Engineer: The target is OmpR, a bacterial DNA-binding regulator that switches genes on and off in response to its partner kinase. The binder is a nanobody of 124 residues. Both are numbered straight along the chains as shown, not by an antibody scheme.
Target sequence: MSNPAALAEGEKILVVDDDARLRRLLERFLDEQGYRVRAVENTEQMDRLLSRELFQLVVLDLMLPGEDGLTACRRLREQNNQVPIIMLTAKGDEGSRIQGLELGADDYLAKPFNPRELLARIKAVLRRQAPLVPGAPAGADEVVTFGDYQLFLATRELKKGDEVHMLTTGEFAVLKALVQHAREPLTRDKLMNLARGREWDALERSIDVQISRLRRLIEPDPSKPRYIQTVWGVGYVFVPDGNARKA
Starting nanobody: QVQLVESGGGLVQAGDSLTLSCAASGRTSEIYTMGWFRQHPGKEREFVASIDLLAGLEYYADSVKGRFTISRDDVKNMVYLQMNSLKPEDTAVYYCAASKGFFGLDEAEDYDYWGQGTQVTVSS

Here is the predicted structure of the unmutated complex.
């Protein structure tokens, strides 16, 4: 049996927020993007995890009961902990944003926020921490074409003409599984296993959501899909030329 | 862009139930929250309910909690508002709204896209 941890070897993110609903949303969202996520409710729990595990980034709420996020950020930096920090701030709290950056936070984001904006800020902060890769990878790009689209497997880009769409990790994983099994009807369970590379213990609805999102991106009419078709009683099938095949 | 079309409004009597529907079309892949607002005559739009499209967490204004239920159908890109035990005070134009954000979206400024509205009238 292959090692699921090796297949899910994504960057590890710690979320610190006292609101359980937001922790659940961020866990779901960031996990779908390929990150490993731990979420805790206060800075005491944050400190315990930071002492035991390596994290590539912390998403830290400013408004925490007990030790607030500004105090925690300052304390971590005084202890020479350089873990990247993105602060989550309250709506209209410009003073705290400035203080957070002065105390050593790497970025900030006001609530409520666009999840794709958080993702972009995470990627930007992590890019600053990674060494530059000399030159472009030589001739290794795998490209899958269908209709007017080109899916670049190495860079996770979907192109239509000059228009480039960066896929979420969830969207990419599902589309990749589908295109690699073209004209093979895949059950939701098999799609989930192929796309996530791990056992699922919770969320079959995630596949249907990803399919709906993919259809909105690539189908000329998502209500009449050509490329990602439903096979009644089975699941989904990718049809590269946009024509259904008789069973 | 995202287009939102409400349906299901109408005239009902106090105590009745009514289901509103909102169909979303266009570039809906960037939408993470859908919600309902209502506007009473001469008043500003007020929050009614919202649902996030990732985890399905539901949020309700206090005035409708226990009577209204929001739900979704992600395959059809539909969101519904089931309104039970309707009162004359529920009379308003109901608007579907969608947002690129999530969590705590209870103000009109938090929403990026709006439908044209559907009238709900509750008579005594």
């Amino acid at each position: 049996m292959s090692n699921p941890a090796a297949l899910a070897e994504g960057e590890k993110i710690l979320v610190v927020d006292d609101d359980a609903r937001l922790r659940r949303l961020l866990e779901r969202f960031l996990d779908e993007q390929g990150y490993r996520v731990r979420a805790v409710e206060n800075t005491e729990q944050m400190d315990r995890l930071l002492s035991r595990e390596l994290f590539q980034l912390v998403v830290l709420d400013l408004m925490l009961p007990g030790e607030d996020g500004l105090t925690a950020c300052r304390r971590l930096r005084e202890q020479n902990n350089q873990v990247p920090i993105i602060m989550l701030t309250a709506k209209g709290d410009e003073g705290s944003r400035i203080q957070g950056l002065e105390l050593g936070a790497d970025d900030y984001l006001a609530k409520p926020f666009n999840p794709r904006e958080l993702l972009a800020r995470i990627k930007a902060v992590l890019r600053r921490q990674a060494p530059l890769v000399p030159g472009a990878p030589a001739g290794a790009d795998e490209v899958v074409t269908f209709g007017d689209y080109q899916l670049f497997l190495a860079t996770r880009e979907l192109k239509k003409g000059d228009e480039v769409h960066m896929l979420t990790t969830g969207e990419f994983a599902v589309l990749k599984a589908l295109v690699q099994h073209a004209r093979e009807p895949l059950t939701r369970d098999k799609l989930m296993n192929l796309a996530r590379g791990r056992e699922w213990d919770a969320l079959e609805r995630s596949i249907d959501v990803q399919i709906s999102r993919l259809r909105r991106l690539i189908e000329p009419d998502p209500s009449k899909p050509r490329y990602i078709q439903t096979v009644w009683g089975v699941g989904y099938v990718f049809v590269p030329d946009g024509n259904a095949r008789k069973a | 862009q995202v287009q939102l079309v409400e349906s299901g409004g109408g005239l009902v009597q106090a105590g009745d139930s009514l289901t509103l529907s909102c169909a979303a079309s266009g570039r809906t892949s960037e939408i993470y929250t859908m919600g309902w607002f209502r506007q009473h005559p001469g008043k500003e739009r007020e929050f009614v309910a919202s649902i996030d499209l990732l985890a399905g967490l539901e949020y309700y204004a206090d005035s409708v909690k226990g009577r209204f239920t929001i739900s979704r159908d992600d395959v059809k890109n539909m969101v519904y508002l089931q309104m039970n035990s309707l009162k004359p005070e529920d009379t308003a134009v109901y608007y579907c709204a969608a947002s690129k954000g999530f969590f705590g979206l209870d103000e009109a400024e938090d929403y990026d896209y709006w439908g044209q509205g559907t009238q709900v009238t509750v008579s005594s």
How does the starting design sit on OmpR?

Analyst: In the model, all three variable loops touch one patch of the target: a helix running from R21 to E32, plus nearby K91 and the stretch from P112 to R116. That patch mixes greasy residues (L22, L25, L26, F29) with many positive charges. From CDR1, the binder's Y32 rests on F29, P115 and R116 and hydrogen-bonds to R116. From CDR2, D52, L54, L57 and Y59 line up along the helix. From CDR3, F102 sits among L22, L25, L26, F113 and P115, F103 meets D19 and L22, L105 meets P112, and E107 and D110 form salt bridges with K91. Structures and outcomes alike are computed; nothing here has been tested at the bench.

Engineer: Start with CDR1. Could the Y32I replacement cost the binder some of its grip on the target?

Analyst: Yes, the predicted grip loosens. Y32 lies against the target's F29, P115 and R116 and hydrogen-bonds to R116. Isoleucine is still greasy, but it has neither the aromatic ring nor the hydroxyl, and the model no longer settles on a placement it trusts. Losing the ring is a likely reason. Y32 stays.

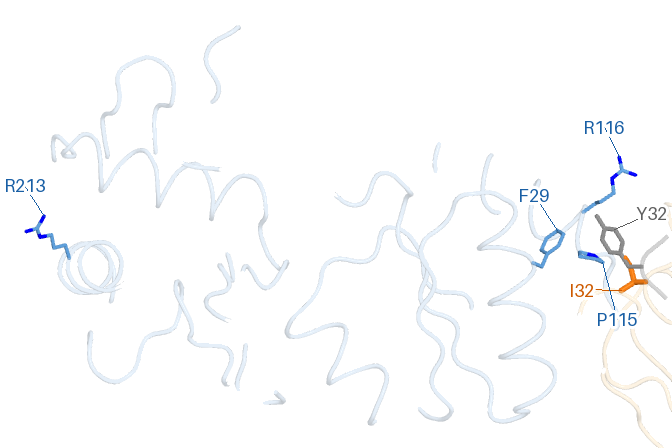
Y32I in close-up, with the old side chain in gray, the new one in orange and the target's F29, P115, R116 and R213 in blue. Throughout, dashed lines are the polar contacts of just the one model drawn; some don't hold up in repeat predictions, and the text doesn't count them.

Engineer: Now CDR3, on the same starting design. Would you expect F102G to loosen this binder's hold on the target?

Analyst: Yes, the hold is predicted to loosen. F102 reaches five target residues, L22, L25, L26, F113 and P115, and its backbone also hydrogen-bonds with the backbone of F113. Glycine has no side chain to fill that greasy space, which probably explains the loss. The variant has no reliable pose, so the fate of the backbone bond can't be read. F102 stays.

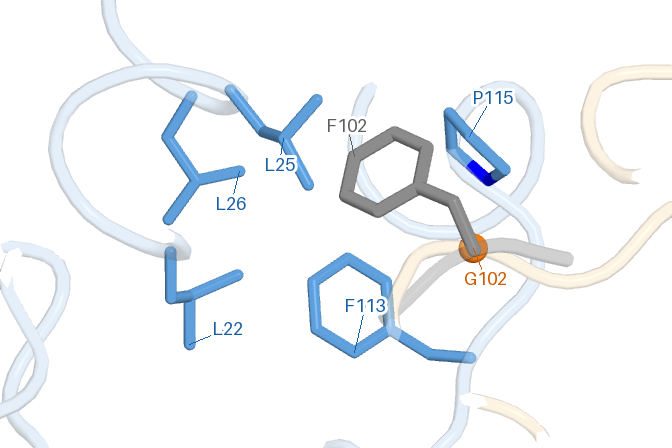
F102G laid onto the earlier design's pose, with the target's L22, L25, L26, F113 and P115.

Engineer: Back to CDR1. How does the S29L variant stack up against the best design so far on binding?

Analyst: Behind it, by prediction. S29 only grazes the target's R116, and with leucine there the model finds no dependable pose. The replacement swaps a small polar side chain for a larger greasy one, but such a slight contact doesn't explain the drop. The serine is kept.

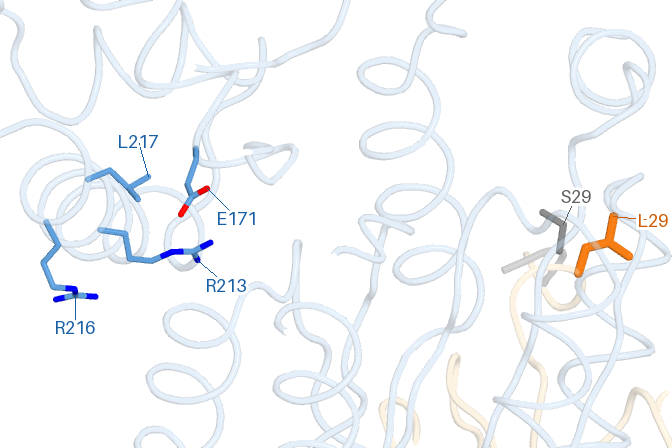
Close-up of S29L, with the target's E171, R213, R216 and L217.

Engineer: I am working through a panel of designs and would appreciate your view: does R27T, also in CDR1, make the binder stick better to the target?

Analyst: No, the prediction is weaker binding. R27 has no lasting contact with OmpR, and the threonine variant yields no placement worth trusting. The replacement removes a positive charge, yet the contacts give no reason for that to matter. R27 remains.

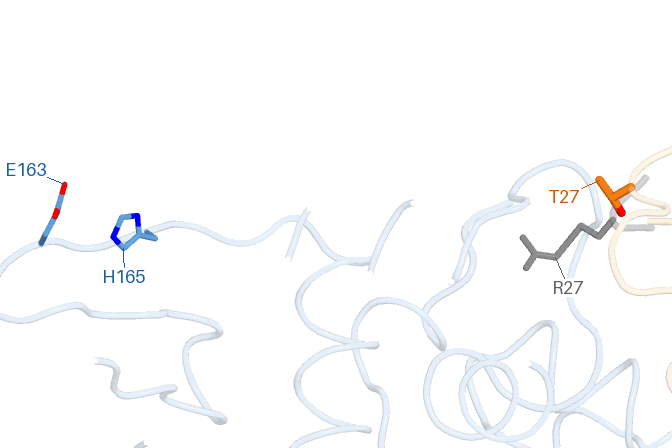
Close-up of R27T, with the target's E163 and H165.

Engineer: With respect to the target, does the L53M variant, changed in CDR2, bind more tightly than the best design so far?

Analyst: No, predicted binding is essentially unchanged. L53 has no settled contact with the target, and neither does M53. Both side chains are greasy and of similar size, so a neutral result is unsurprising. With nothing gained, the best design so far keeps its leucine.

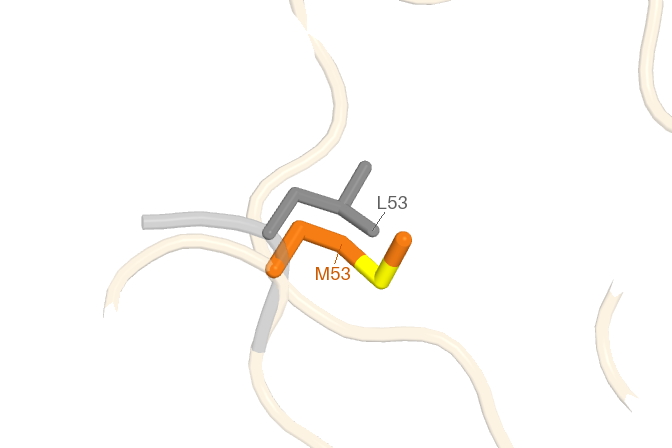
Close-up of L53M, where no target residue is near enough to be drawn.

Engineer: Is binding impaired by E58L, further along CDR2?

Analyst: Yes, impaired, according to the model. E58 touches the target's R21 only lightly, but the two carry opposite charges. Leucine gives up the negative charge, which may be part of the cost, and the variant's position on the target becomes uncertain. E58 stays.

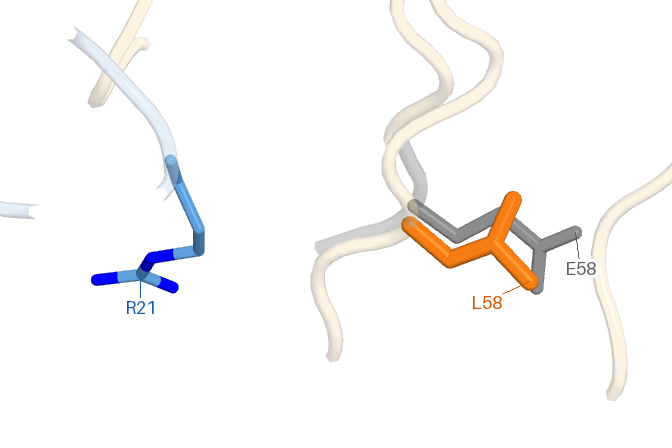
Close-up of E58L, with the target's R21.

Engineer: Return to position 53 with something quite different. Could L53D cost the binder some of its grip?

Analyst: Yes, a looser grip is predicted. L53 makes no steady contact, so no lost contact accounts for this, and the aspartate variant has no trustworthy pose to examine. What can be said is that this replacement puts a charge where methionine, another greasy residue, was tolerated. The leucine stays.

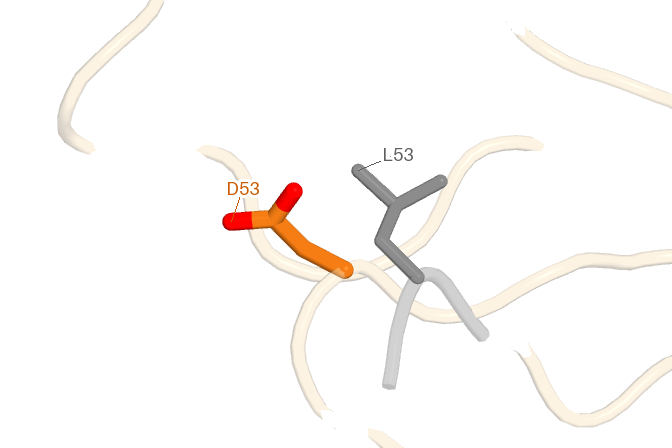
Close-up of L53D, where no target residue is near enough to be drawn.

Engineer: In CDR1, would you expect E30Q to loosen the hold on the target?

Analyst: Yes, it is expected to loosen. E30 brushes against the target's R116. Glutamine is nearly the same size but uncharged, so a weaker attraction to that arginine is a plausible reason, though the contact is slight to begin with. The model can't place the variant with confidence, and E30 is retained.

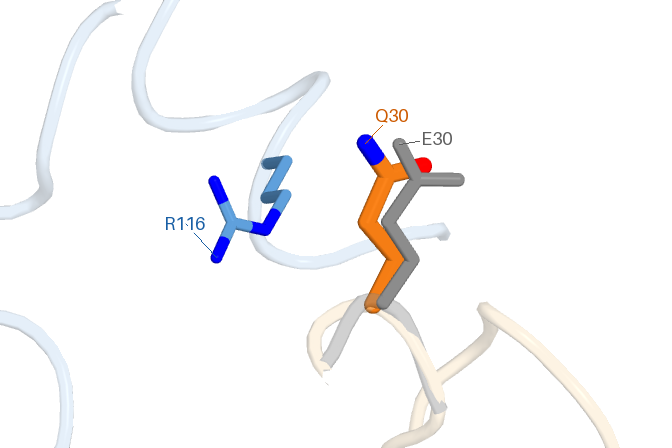
E30Q laid onto the earlier design's pose, with the target's R116.

Engineer: How does D110N, in CDR3, stack up against the best design so far?

Analyst: Behind it, in the model's ranking. D110 forms a salt bridge with the target's K91. Asparagine is close in size but neutral, so it can't make that salt bridge, and this is the likely cause. E107 also pairs with K91 in the best design so far, but its presence doesn't rescue the variant, whose pose is unreliable. D110 stays.

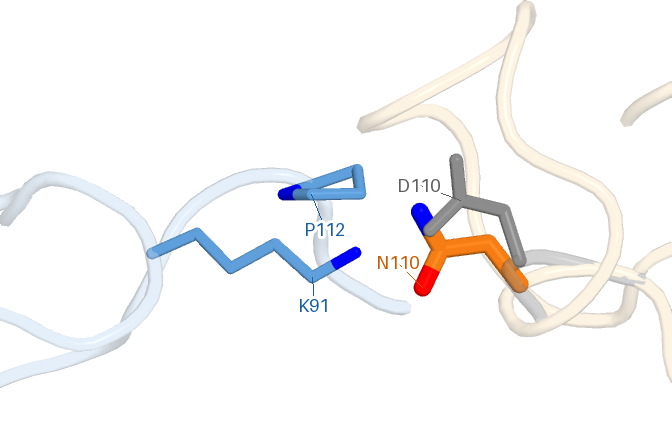
D110N laid onto the earlier design's pose, with the target's K91 and P112.

Engineer: Try another aromatic residue at position 32. Does Y32W make the binder stick better to the target?

Analyst: No, it is predicted to bind worse. Tryptophan keeps an aromatic side chain, but a bulkier one than the tyrosine that sits on the target's F29, P115 and R116. No firm pose emerges. The extra size may be the difficulty, which would mean that being aromatic is not enough here. Y32 is kept.

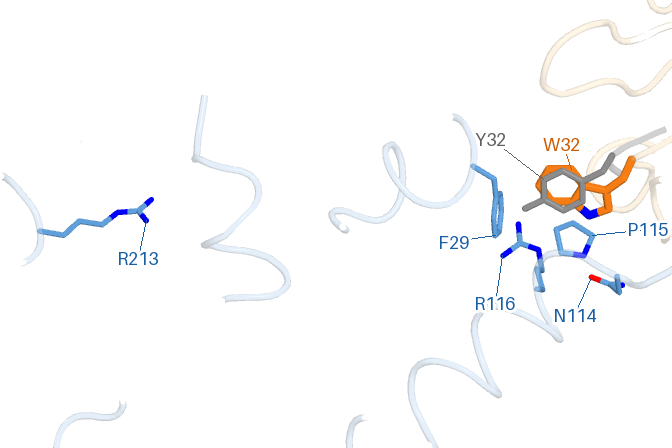
Close-up of Y32W, with the target's F29, N114, P115, R116 and R213.

Engineer: The same idea at position 102: does the F102W variant bind more tightly than the best design so far?

Analyst: No; the model expects weaker binding. F102 is already surrounded by the target's L22, L25, L26, F113 and P115. Tryptophan is greasy and aromatic too, but larger, and there may be no room for it. As the variant has no confident placement, a clash can't be shown directly. The phenylalanine stays.

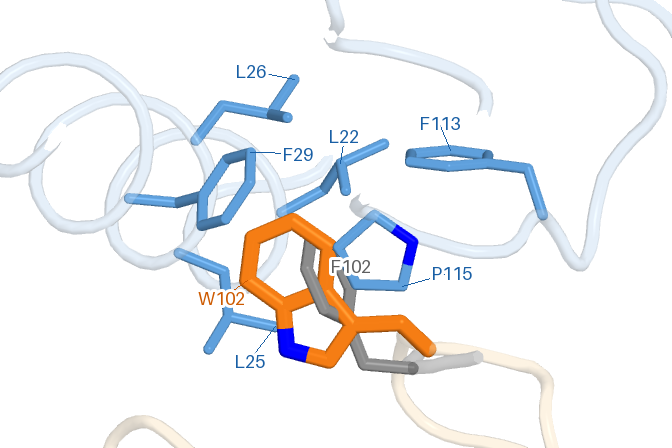
Close-up of F102W, with the target's L22, L25, L26, F29, F113 and P115.

Engineer: Next door, is binding impaired by F103I?

Analyst: Yes, impaired, by prediction. F103 lies on the target's D19 and L22. Isoleucine remains greasy but is smaller and has no ring, so it probably covers that surface less well. The model is unsure where this variant sits, and F103 is retained.

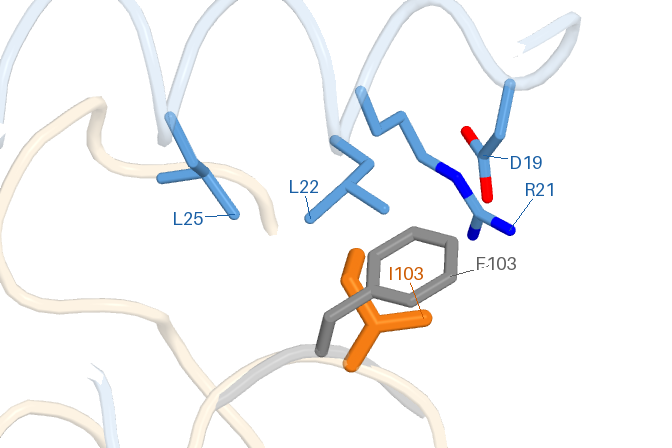
Close-up of F103I, with the target's D19, R21, L22 and L25.

Engineer: Over to CDR2. Could L57F cost the binder some of its grip?

Analyst: No, the predicted grip tightens, and by a large margin. L57 touches the target's R21 and L25. F57 keeps both and adds R24, while the neighbouring L54 now also touches L25. A broad aromatic ring probably covers more of this helix, both its leucine and its arginines, than leucine can. This variant becomes the best design so far, and F57 is carried forward.

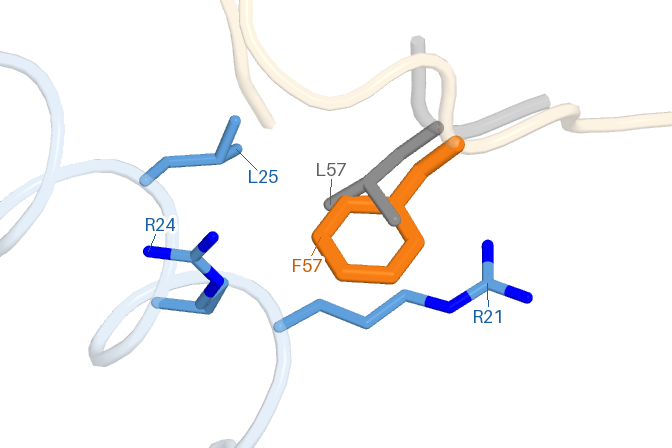
Close-up of L57F, with the target's R21, R24 and L25.

Engineer: With F57 in place, would you expect F57M to loosen the hold on the target?

Analyst: Yes, and the predicted loss is large. F57 lies across the target's R21, R24 and L25. Methionine is greasy and fairly long but has no ring, and the model loses its confident pose. That fits the idea that the aromatic ring is what counts at this position. F57 stays.

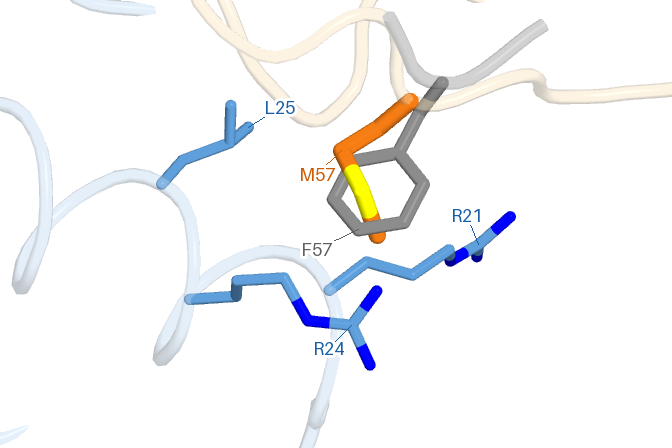
Close-up of F57M, with the target's R21, R24 and L25.

Engineer: Two positions earlier in the same loop, how does the A55V variant stack up against the best design so far?

Analyst: Ahead of it, in a plain predicted gain. A55 barely meets the target's L25 and R28, whereas V55 sits firmly against both and reaches R24 as well. Over in CDR3, D110 also picks up a contact with P112. Valine's modestly larger greasy side chain likely fills space that alanine leaves open. V55 is carried forward alongside F57.

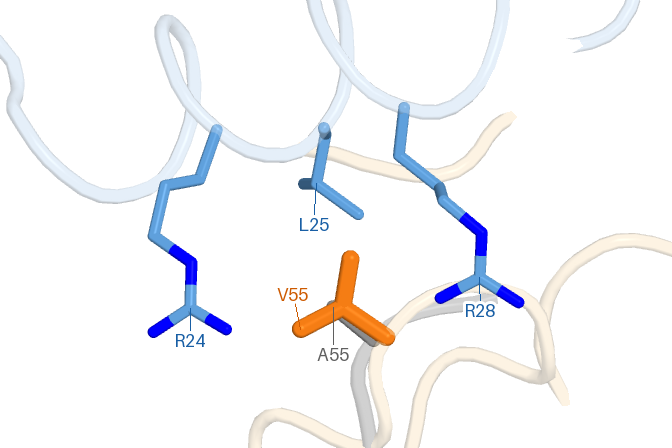
Close-up of A55V, with the target's R24, L25 and R28.

Engineer: Position 32 again, now on the design with F57 and V55. Does Y32F make the binder stick better to the target?

Analyst: No, predicted binding stays roughly where it was. F32 keeps its place on the target's F29 and P115 and lies against R116, but it gives up tyrosine's hydrogen bond to R116. D110 also loses its contact with P112. The ring seems to matter more here than the hydroxyl. With no gain, Y32 stays in the best design so far.

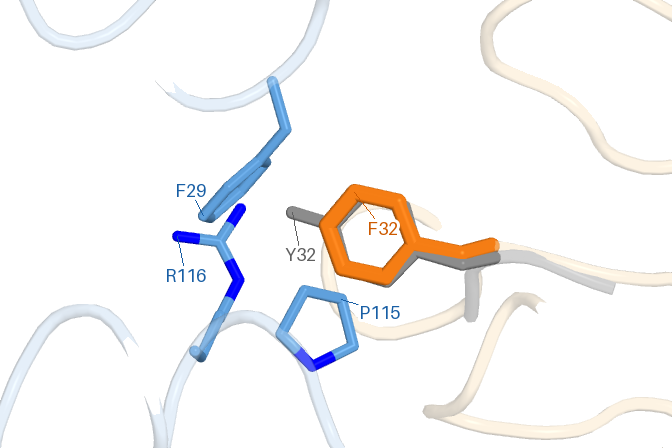
Close-up of Y32F, with the target's F29, P115 and R116.

Engineer: If valine fits at position 55, what about something larger? Does the V55F variant bind more tightly than the best design so far?

Analyst: No; binding is predicted to be far weaker. V55 sits snugly on the target's R24, L25 and R28. Phenylalanine is much bulkier, and the model finds no pose it trusts, so the likeliest reading is that the space suits a small greasy side chain and not a large one. V55 stays.

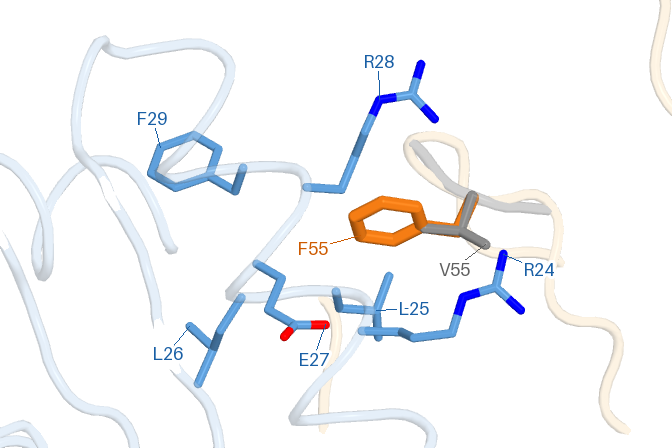
V55F laid onto the earlier design's pose, with the target's R24, L25, L26, E27, R28 and F29.

Engineer: So which design ends up on top, and how does it sit?

Analyst: The starting nanobody with two replacements, L57F and A55V, both in CDR2. It is predicted to bind far better than the start, with a confident interface.
Final nanobody: QVQLVESGGGLVQAGDSLTLSCAASGRTSEIYTMGWFRQHPGKEREFVASIDLLVGFEYYADSVKGRFTISRDDVKNMVYLQMNSLKPEDTAVYYCAASKGFFGLDEAEDYDYWGQGTQVTVSS

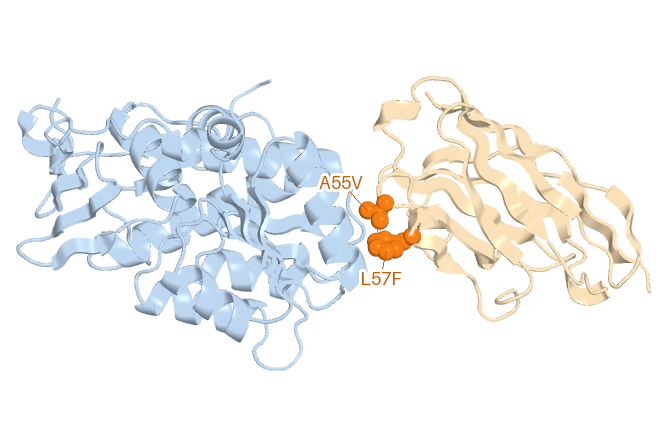
The whole final complex, with OmpR in pale blue, the nanobody in pale orange, and F57 and V55 as orange spheres.

Analyst: CDR2 now covers the helix more fully, with L54, V55 and F57 all on L25. In CDR3, F102 and F103 still hold the greasy patch, while K91 is paired with D110 and E109, where the start used D110 and E107.

Engineer: What does this target want from a binder?

Analyst: The predictions favor a greasy, well-fitted surface with acids at its edge. Position 57 wants an aromatic ring over R21, R24 and L25; phenylalanine beats leucine, and methionine fails badly. Position 55 wants a compact greasy side chain: valine improves on alanine, while phenylalanine is too much. Position 102 wants phenylalanine itself, since glycine and tryptophan both fall short, and position 103 prefers phenylalanine to isoleucine. Position 32 wants a single aromatic ring: tyrosine and phenylalanine do equally well, but isoleucine and tryptophan do not.

Around the rim, keep the negative charges. D110 faces K91, and swapping it for a neutral look-alike is costly. E30 and E58 also appear worth keeping near R116 and R21, though their contacts are slight and the reasoning is less secure. Leave S29 and R27 alone as well, even though their contacts don't say why. Position 53 accepts leucine or methionine but not aspartate. Above all, avoid trading rings for flexible or branched chains, and avoid forcing extra bulk into places that are already full.